# Nanobody mutations at the interface with Trichinella major sperm protein

The target is major sperm protein from Trichinella.

Target sequence: MPKPIPSELKTSPAERIVFNGPFEEKKNYPFSIINNGKEKIAYMIKLSNEMRTMCEPSHGVLDPGEKIWIRVHLEEFKPTVENTQPNTLTIEYCFPPEGSDKNFNPSWFRLNVIIRRKHVALEFNA

Starting nanobody, numbered sequentially along the chain: QVQLQESGGGLVQPGGSLRLSCAASGFIFEFDALNWVRQAPEKGLEWVSAISSSGDRTYYKDSVKGRFTVSRDNAKNTLYLQMNSLKPEDAAQYYCAKGPFYSASSFKYRGQGTQVTVSS

The two are predicted to dock like this:
């Protein structure tokens, strides 16, 4: 039996989030995600620089057509050429097991399921 | 439902060693960076060490480099801090914490702490 694939998750902005300097104070940037598919999905967010960024929320379940806002929080830092290289925000998503409720369960991503990924660049304009 | 529980503190002489543990539940342990922070009496929280989600990157406050080692066991949902060559200035309540490491004062998710006392 072929495994189903979730419809493509869409984000706004679609490609990148830009943080403008100065960086001596904490910042946040709201962005949205939307499940344009016909079935609920589970999602979770991975950040390439876990030491400086976090997302709120970082995981959840989206009904068909549901749009939510996510805040990317950025800690203050002193910019250098090296530490202002772009980071990546990755949204991993999959179909939760059939019959599951909407309470997110991290084990869903360790099952034998297809996981799709949507990448959004995090850029720093010093 | 994020829960963090520190253990392994105690009384030790200068130059001694302790190994702290932090048991975690209620979140995806293997996807989160984790930190050790500490608080001495009448002082603010001080960041001590951090470890990336996979454990492949570790970070230390300068004053503990070479003496402390942070590690994690993602199969057991446990964070560790091996503390060697302990000094009186290391005495503090130690907490494990979830979140970015630049701002110890904004750690929203931390446990109850475990006390480390260093006395001659």
């Amino acid at each position: 039996m072929p495994k189903p694939i979730p419809s493509e998750l869409k984000t706004s902005p679609a490609e990148r989030i830009v943080f403008n300097g100065p960086f001596e104070e904490k910042k946040n940037y709201p962005f949205s995600i939307i499940n344009n598919g016909k079935e609920k999905i589970a999602y979770m967010i991975k950040l390439s620089n876990e030491m400086r960024t976090m997302c709120e929320p970082s995981h959840g379940v989206l009904d068909p057509g549901e749009k939510i806002w996510i805040r990317v929080h950025l800690e203050e830092f002193k910019p250098t050429v090296e530490n202002t290289q772009p980071n990546t925000l990755t949204i991993e998503y999959c179909f939760p097991p059939e019959g599951s409720d909407k309470n997110f369960n991290p084990s869903w991503f360790r099952l034998n399921v297809i996981i799709r990924r949507k990448h959004v660049a995090l850029e720093f304009n010093a | 439902q994020v829960q963090l529980q520190e253990s392994g503190g105690g009384l030790v002489q200068p130059g001694g060693s302790l190994r702290l543990s932090c048991a975690a539940s209620g979140f995806i342990f293997e996807f989160d960076a984790l930190n050790w922070v500490r608080q001495a009496p009448e002082k603010g929280l001080e960041w001590v060490s951090a470890i990336s989600s996979s454990g492949d990157r570790t970070y230390y406050k300068d004053s503990v480099k070479g003496r402390f080692t942070v590690s994690r066991d993602n199969a057991k949902n446990t964070l560790y801090l091996q503390m060697n060559s302990l000094k009186p200035e290391d005495a503090a309540q130690y907490y494990c914490a979830k979140g970015p490491f630049y701002s110890a004062s904004s750690f929203k998710y931390r446990g109850q702490g475990t006390q480390v006392t260093v006395s001659s």

All structures and binding changes described here are computational predictions, not experimental observations.

## CDR1 and CDR2

In round 1, I28R is predicted to hurt binding. Binder Ile28, in CDR1, rests against target Phe104 and Pro106, whereas the arginine variant cannot be placed reliably on the target. A long, charged side chain probably suits this nonpolar patch poorly. The starting design remains the parent, the best design so far.

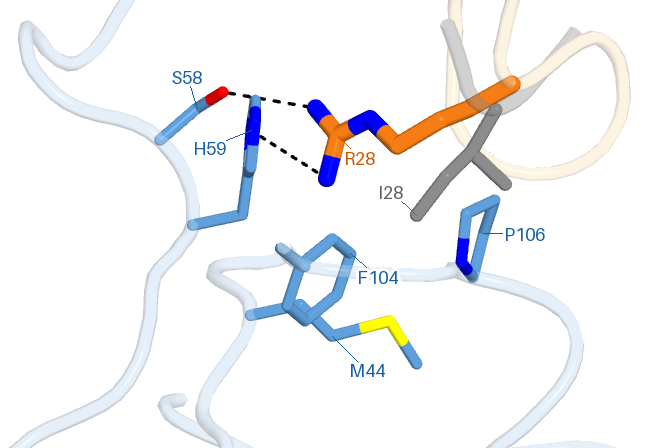
I28R near target His59, Phe104 and Pro106, with the old side chain in gray, the new one in orange and target residues in blue. Only one of the repeated predictions is pictured each time, with dashes for its possible hydrogen bonds; the description keeps to bonds found in a majority of the models.

In round 2, the A33L variant is predicted to bind better than the parent and replaces it. Ala33 in CDR1 contacts only target Glu50, while leucine also reaches Met51, plausibly burying more nonpolar surface. Binder Glu30 gains a contact with target Pro106, and binder Ala50 gains one with target Met51.

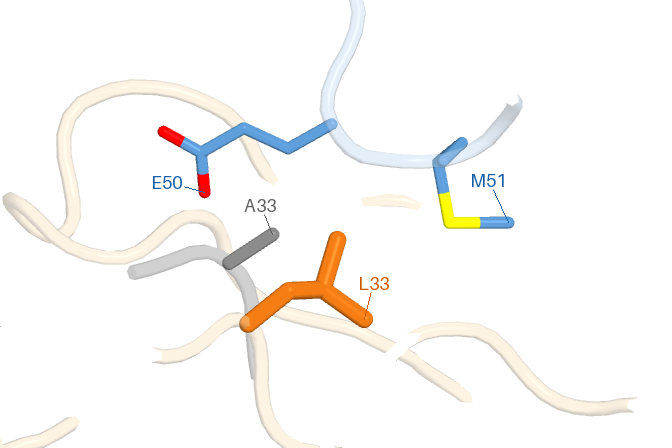
A33L beside target Glu50 and Met51.

Round 3 compares E30R+Y59F with the parent, and computed binding is far worse. Binder Glu30 touches target Pro106 and forms a salt bridge with Arg110, while Tyr59 in CDR2 lies against target Met51. The variant has no dependable bound structure. Repulsion between the two arginines is a likely cause, but it cannot be separated from the loss of the tyrosine hydroxyl.

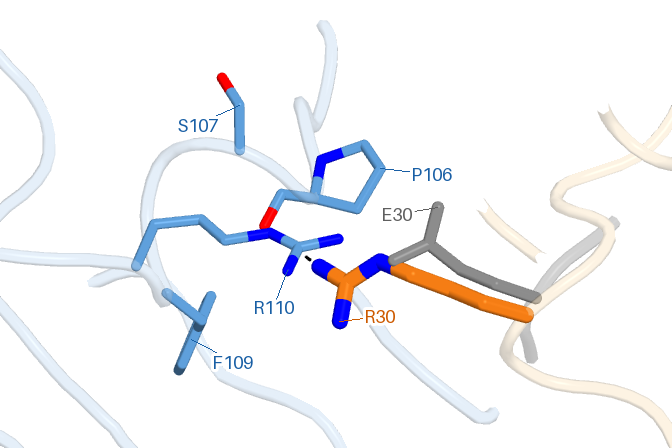
E30R near target Pro106, Phe109 and Arg110.

For E30D+S53Y in round 4, the predicted change in binding is a large decrease. Ser53 in CDR2 hydrogen-bonds to target Glu50, both through the backbone and otherwise, and the variant yields no convincing complex. Tyrosine may be too bulky here, and the shorter aspartate may reach target Arg110 less easily. Either mutation could be responsible.

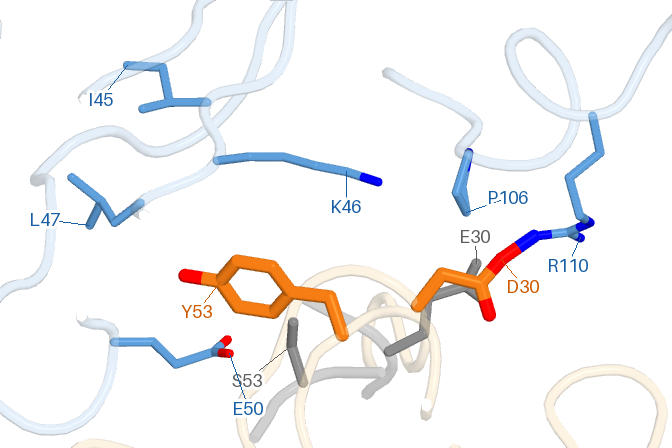
E30D+S53Y with target residues including Glu50, Pro106 and Arg110.

F31L, in round 5, seems to help binding in the model and is carried forward. Phe31 in CDR1 contacts target Met44, His59, Phe104 and Pro106. Leucine keeps only His59, and binder Ile28 loses its contact with target Phe104. These losses do not explain the gain, although a smaller side chain may fit more comfortably.

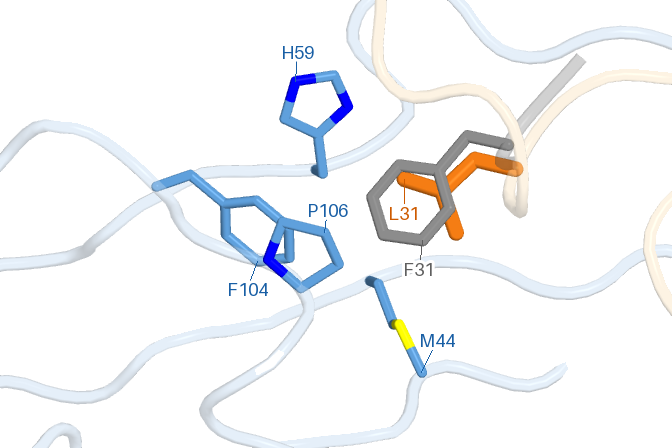
F31L among target Met44, His59, Phe104 and Pro106.

## CDR3 and the surface around target Glu50 and Met51

With Y102L in round 6, the modelled interaction is essentially unaffected, and the parent stays. Tyr102 in CDR3 only grazes target Glu75. Leucine sits more closely against it, and binder Ile28 regains target Phe104, but the added contact brings no evident advantage.

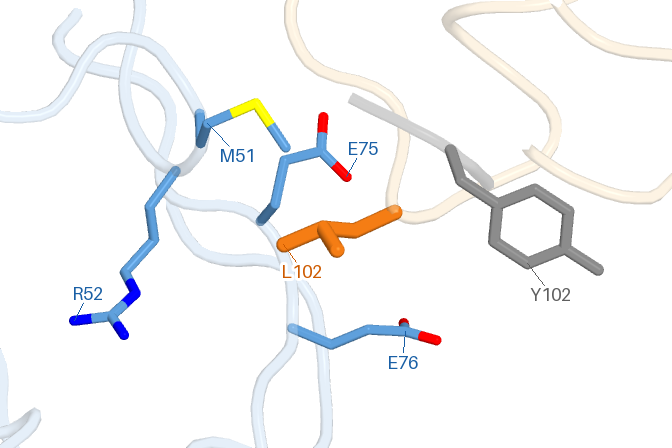
Y102L near target Met51, Arg52, Glu75 and Glu76.

In round 7, L33H is predicted to hurt binding severely. Binder Leu33 lies against target Glu50 and Met51, whereas histidine merely brushes Glu50. New contacts elsewhere, from binder Leu31 to target Phe104 and from binder Phe101 to target Arg52 and Thr53, do not compensate. The polar ring is probably a poor substitute for leucine beside methionine.

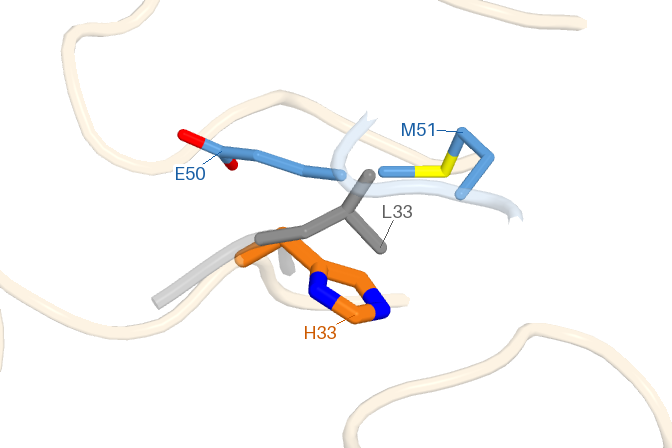
L33H beside target Glu50 and Met51.

In round 8, the F101A variant is expected to bind better than the parent and succeeds it. Phe101 in CDR3 makes only glancing contact with target Met51 and Glu75, and alanine makes no lasting contact. Binder Ile28 again reaches target Phe104. Removing a large ring that does little at the interface may let the loops settle more favorably.

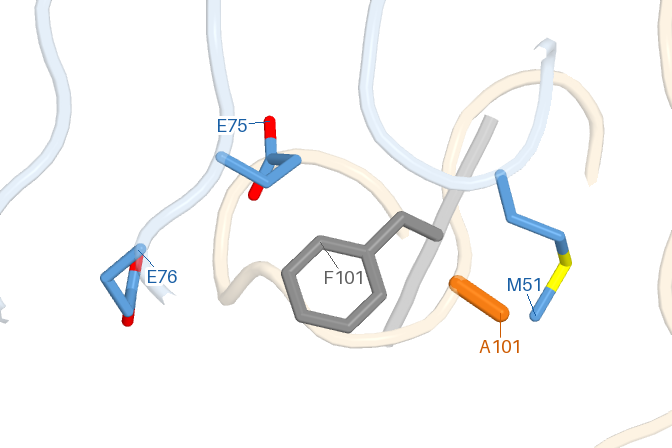
F101A near target Met51, Glu75 and Glu76.

Round 9 sets Y102F against the parent, and computed binding is about equivalent. Binder Tyr102 now rests on target Met51, and phenylalanine does the same, suggesting that the hydroxyl contributes little. Tyrosine is retained.

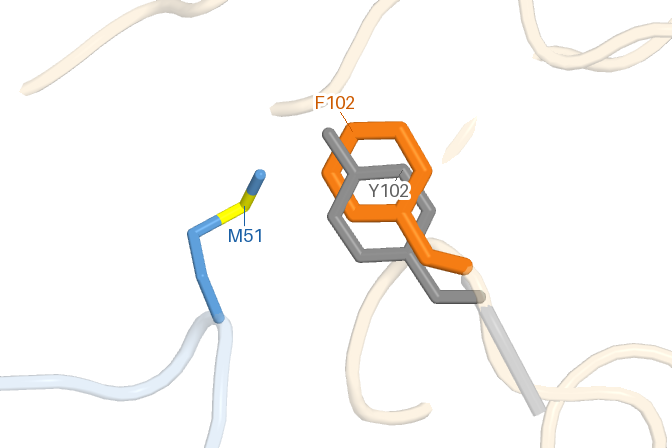
Y102F beside target Met51.

For S52T+A104N in round 10, predicted binding increases, and both mutations enter the parent. In CDR2, threonine turns the marginal contact of Ser52 with target Glu50 into a firmer one, perhaps through its extra methyl group. In CDR3, Ala104 skims target Lys26, whereas asparagine has no consistent partner. Neighboring binder Ser103 gains a contact with target Glu76. Neither mutation is tested alone, so the gain belongs to the pair.

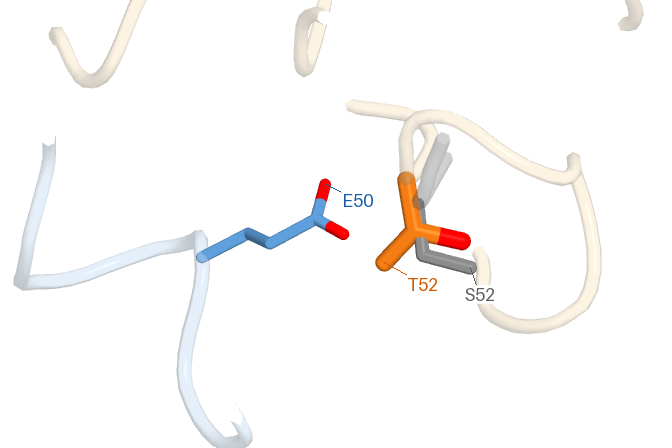
S52T beside target Glu50.

L33G, in round 11, seems to weaken modelled binding greatly. Glycine loses the leucine's contact with target Met51 and scarcely reaches Glu50, and binder Ser103 parts from target Glu76. Together with the alanine and histidine results, this suggests that position 33 needs both reach and nonpolar character.

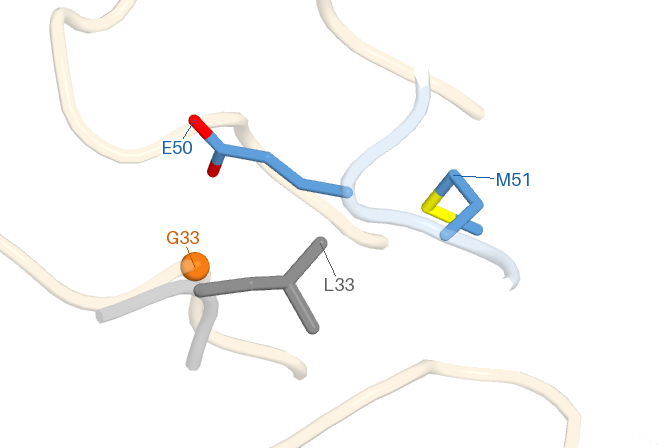
L33G beside target Glu50 and Met51.

## CDR1 and the patch around target His59

With I28P in round 12, the predicted interaction suffers heavily. Binder Ile28 contacts target His59 and Pro106, and proline keeps both while adding Phe104. Binder Leu31 gains target Met44 and Phe104, but framework Trp47 of the binder loses target Met51. The local contacts do not account for the decline, though proline may constrain the CDR1 backbone in a way that disturbs the wider fit.

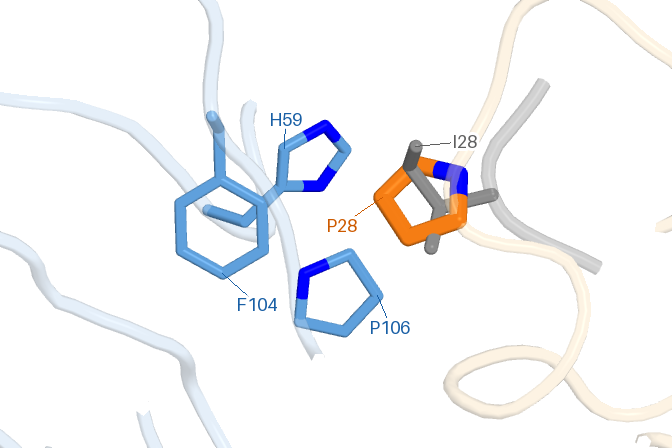
I28P near target His59, Phe104 and Pro106.

In round 13, L31Y is predicted to hurt binding substantially. Tyrosine exchanges the leucine's contact with target His59 for one with Met44, and binder Glu30 loses its contact with target Pro106. Leucine thus outperforms both aromatic residues tried here, which suggests that a large ring is hard to accommodate.

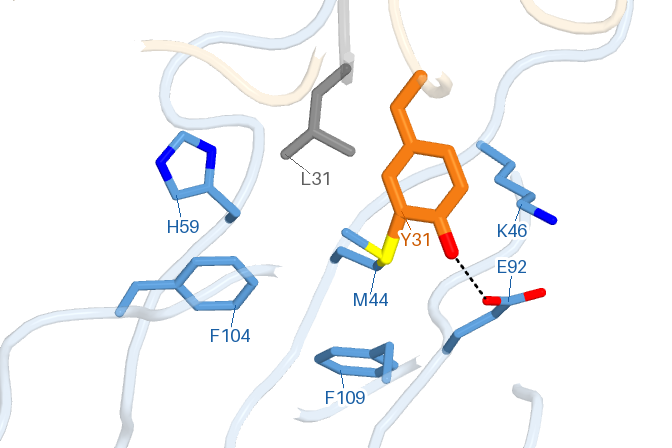
L31Y among target residues including Met44, His59 and Phe104.

## Side chains facing target Met51 and Glu50

In round 14, the A50V variant is predicted to bind far worse than the parent. Ala50 in CDR2 touches target Met51, as does valine, but the nanobody shifts position. Binder Leu31 gains target Met44 and Lys46, and binder Tyr102 gains target Glu75. Meanwhile, binder Glu30, Trp47 and Pro100 lose target Pro106, Met51 and Met54, respectively. There appears to be too little room for a branched side chain.

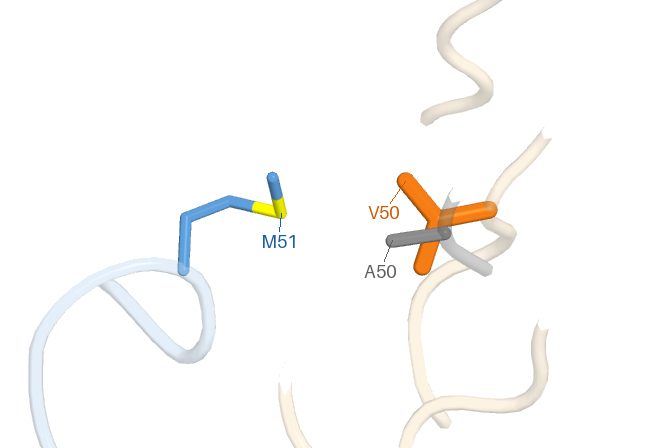
A50V beside target Met51.

Round 15 compares A50Y with the parent, and computed binding is far worse. Alanine fits against target Met51, but with tyrosine no reliable binding arrangement emerges. This supports the inference that space at binder position 50 is tight.

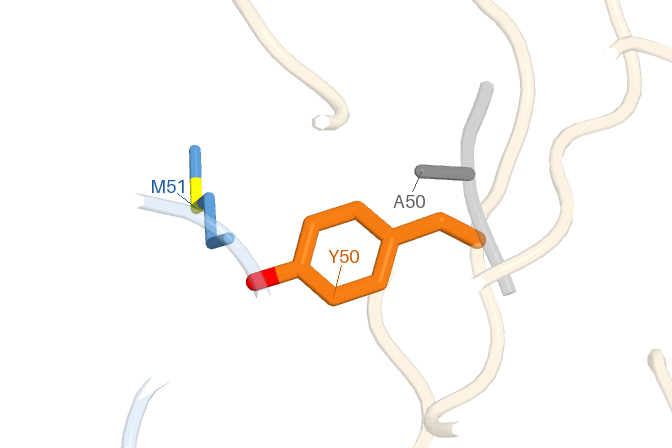
A50Y beside target Met51.

For Y102L, tested on the current parent in round 16, predicted binding shows no clear change. Leucine takes over the tyrosine's contact with target Met51, so an aromatic ring seems unnecessary. The mutation is not kept.

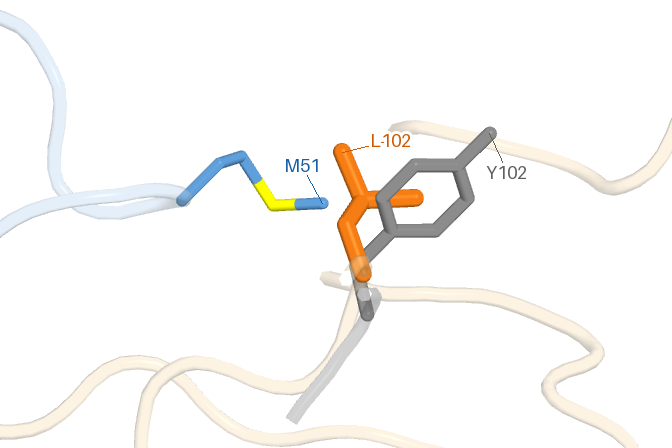
Y102L beside target Met51.

T52I, in round 17, seems neutral for modelled binding, and threonine stays. Both side chains lie against target Glu50. Their shared branching at the beta carbon may matter more than the threonine hydroxyl.

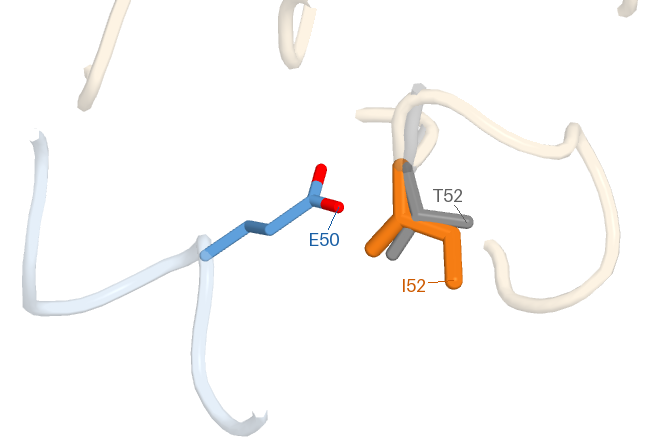
T52I beside target Glu50.

With T52S+S53G in round 18, the predicted interaction suffers greatly. Binder Ser52 only brushes target Glu50, and Gly53 loses the hydrogen bonds to it. Binder Leu33 also loses target Met51, and binder Ser103 loses target Glu76. Binder Ala101 gains packing and a backbone-to-backbone hydrogen bond with target Met51, and binder Leu31 reaches target Phe104, without offsetting the losses. A loosened hold on Glu50 is the likely cause, though the share of each mutation is unresolved.

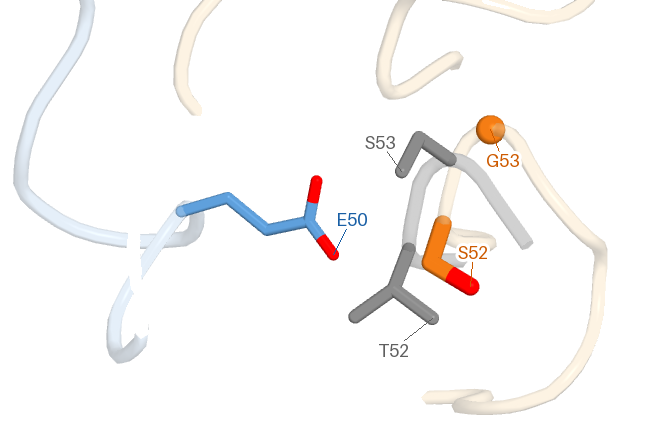
T52S+S53G beside target Glu50.

## The interface as a whole

The best design is the parent established in round 10, carrying F31L+A33L+S52T+F101A+A104N. It is predicted to bind far better than the starting nanobody, and its interface is modelled with confidence.

Final sequence: QVQLQESGGGLVQPGGSLRLSCAASGFIFELDLLNWVRQAPEKGLEWVSAITSSGDRTYYKDSVKGRFTVSRDNAKNTLYLQMNSLKPEDAAQYYCAKGPAYSNSSFKYRGQGTQVTVSS

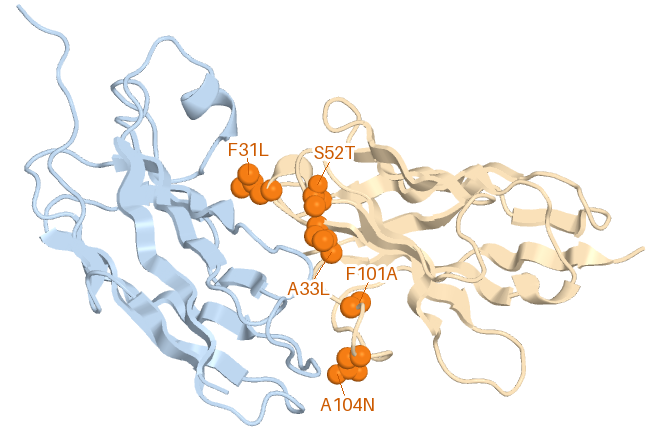
The final complex, with the target in pale blue, the binder in pale orange and side chains that differ from the start as orange spheres.

The predictions favor a binder built around target Glu50 and Met51. Binder Leu33, Trp47, Ala50, Tyr59, Pro100 and Tyr102 surround the methionine. Position 33 does best with a sizeable aliphatic side chain and position 50 with a small one, while position 102 accepts tyrosine, phenylalanine or leucine. Target Glu50 is met by a small hydrogen-bonding serine at binder position 53 and by threonine or isoleucine at 52.

At the second patch, the predictions favor aliphatic Ile28 and Leu31 of the binder against target His59, with binder Glu30 paired to target Arg110. In CDR3, alanine is preferred to phenylalanine at position 101.

They argue against arginine or proline at binder position 28, aromatic rings at 31, glycine or histidine at 33 and added bulk at 50. Replacing binder Glu30 or Ser53 also looks unfavorable, although that evidence comes only from paired mutations. Additional contacts alone are a poor guide to predicted binding on this surface.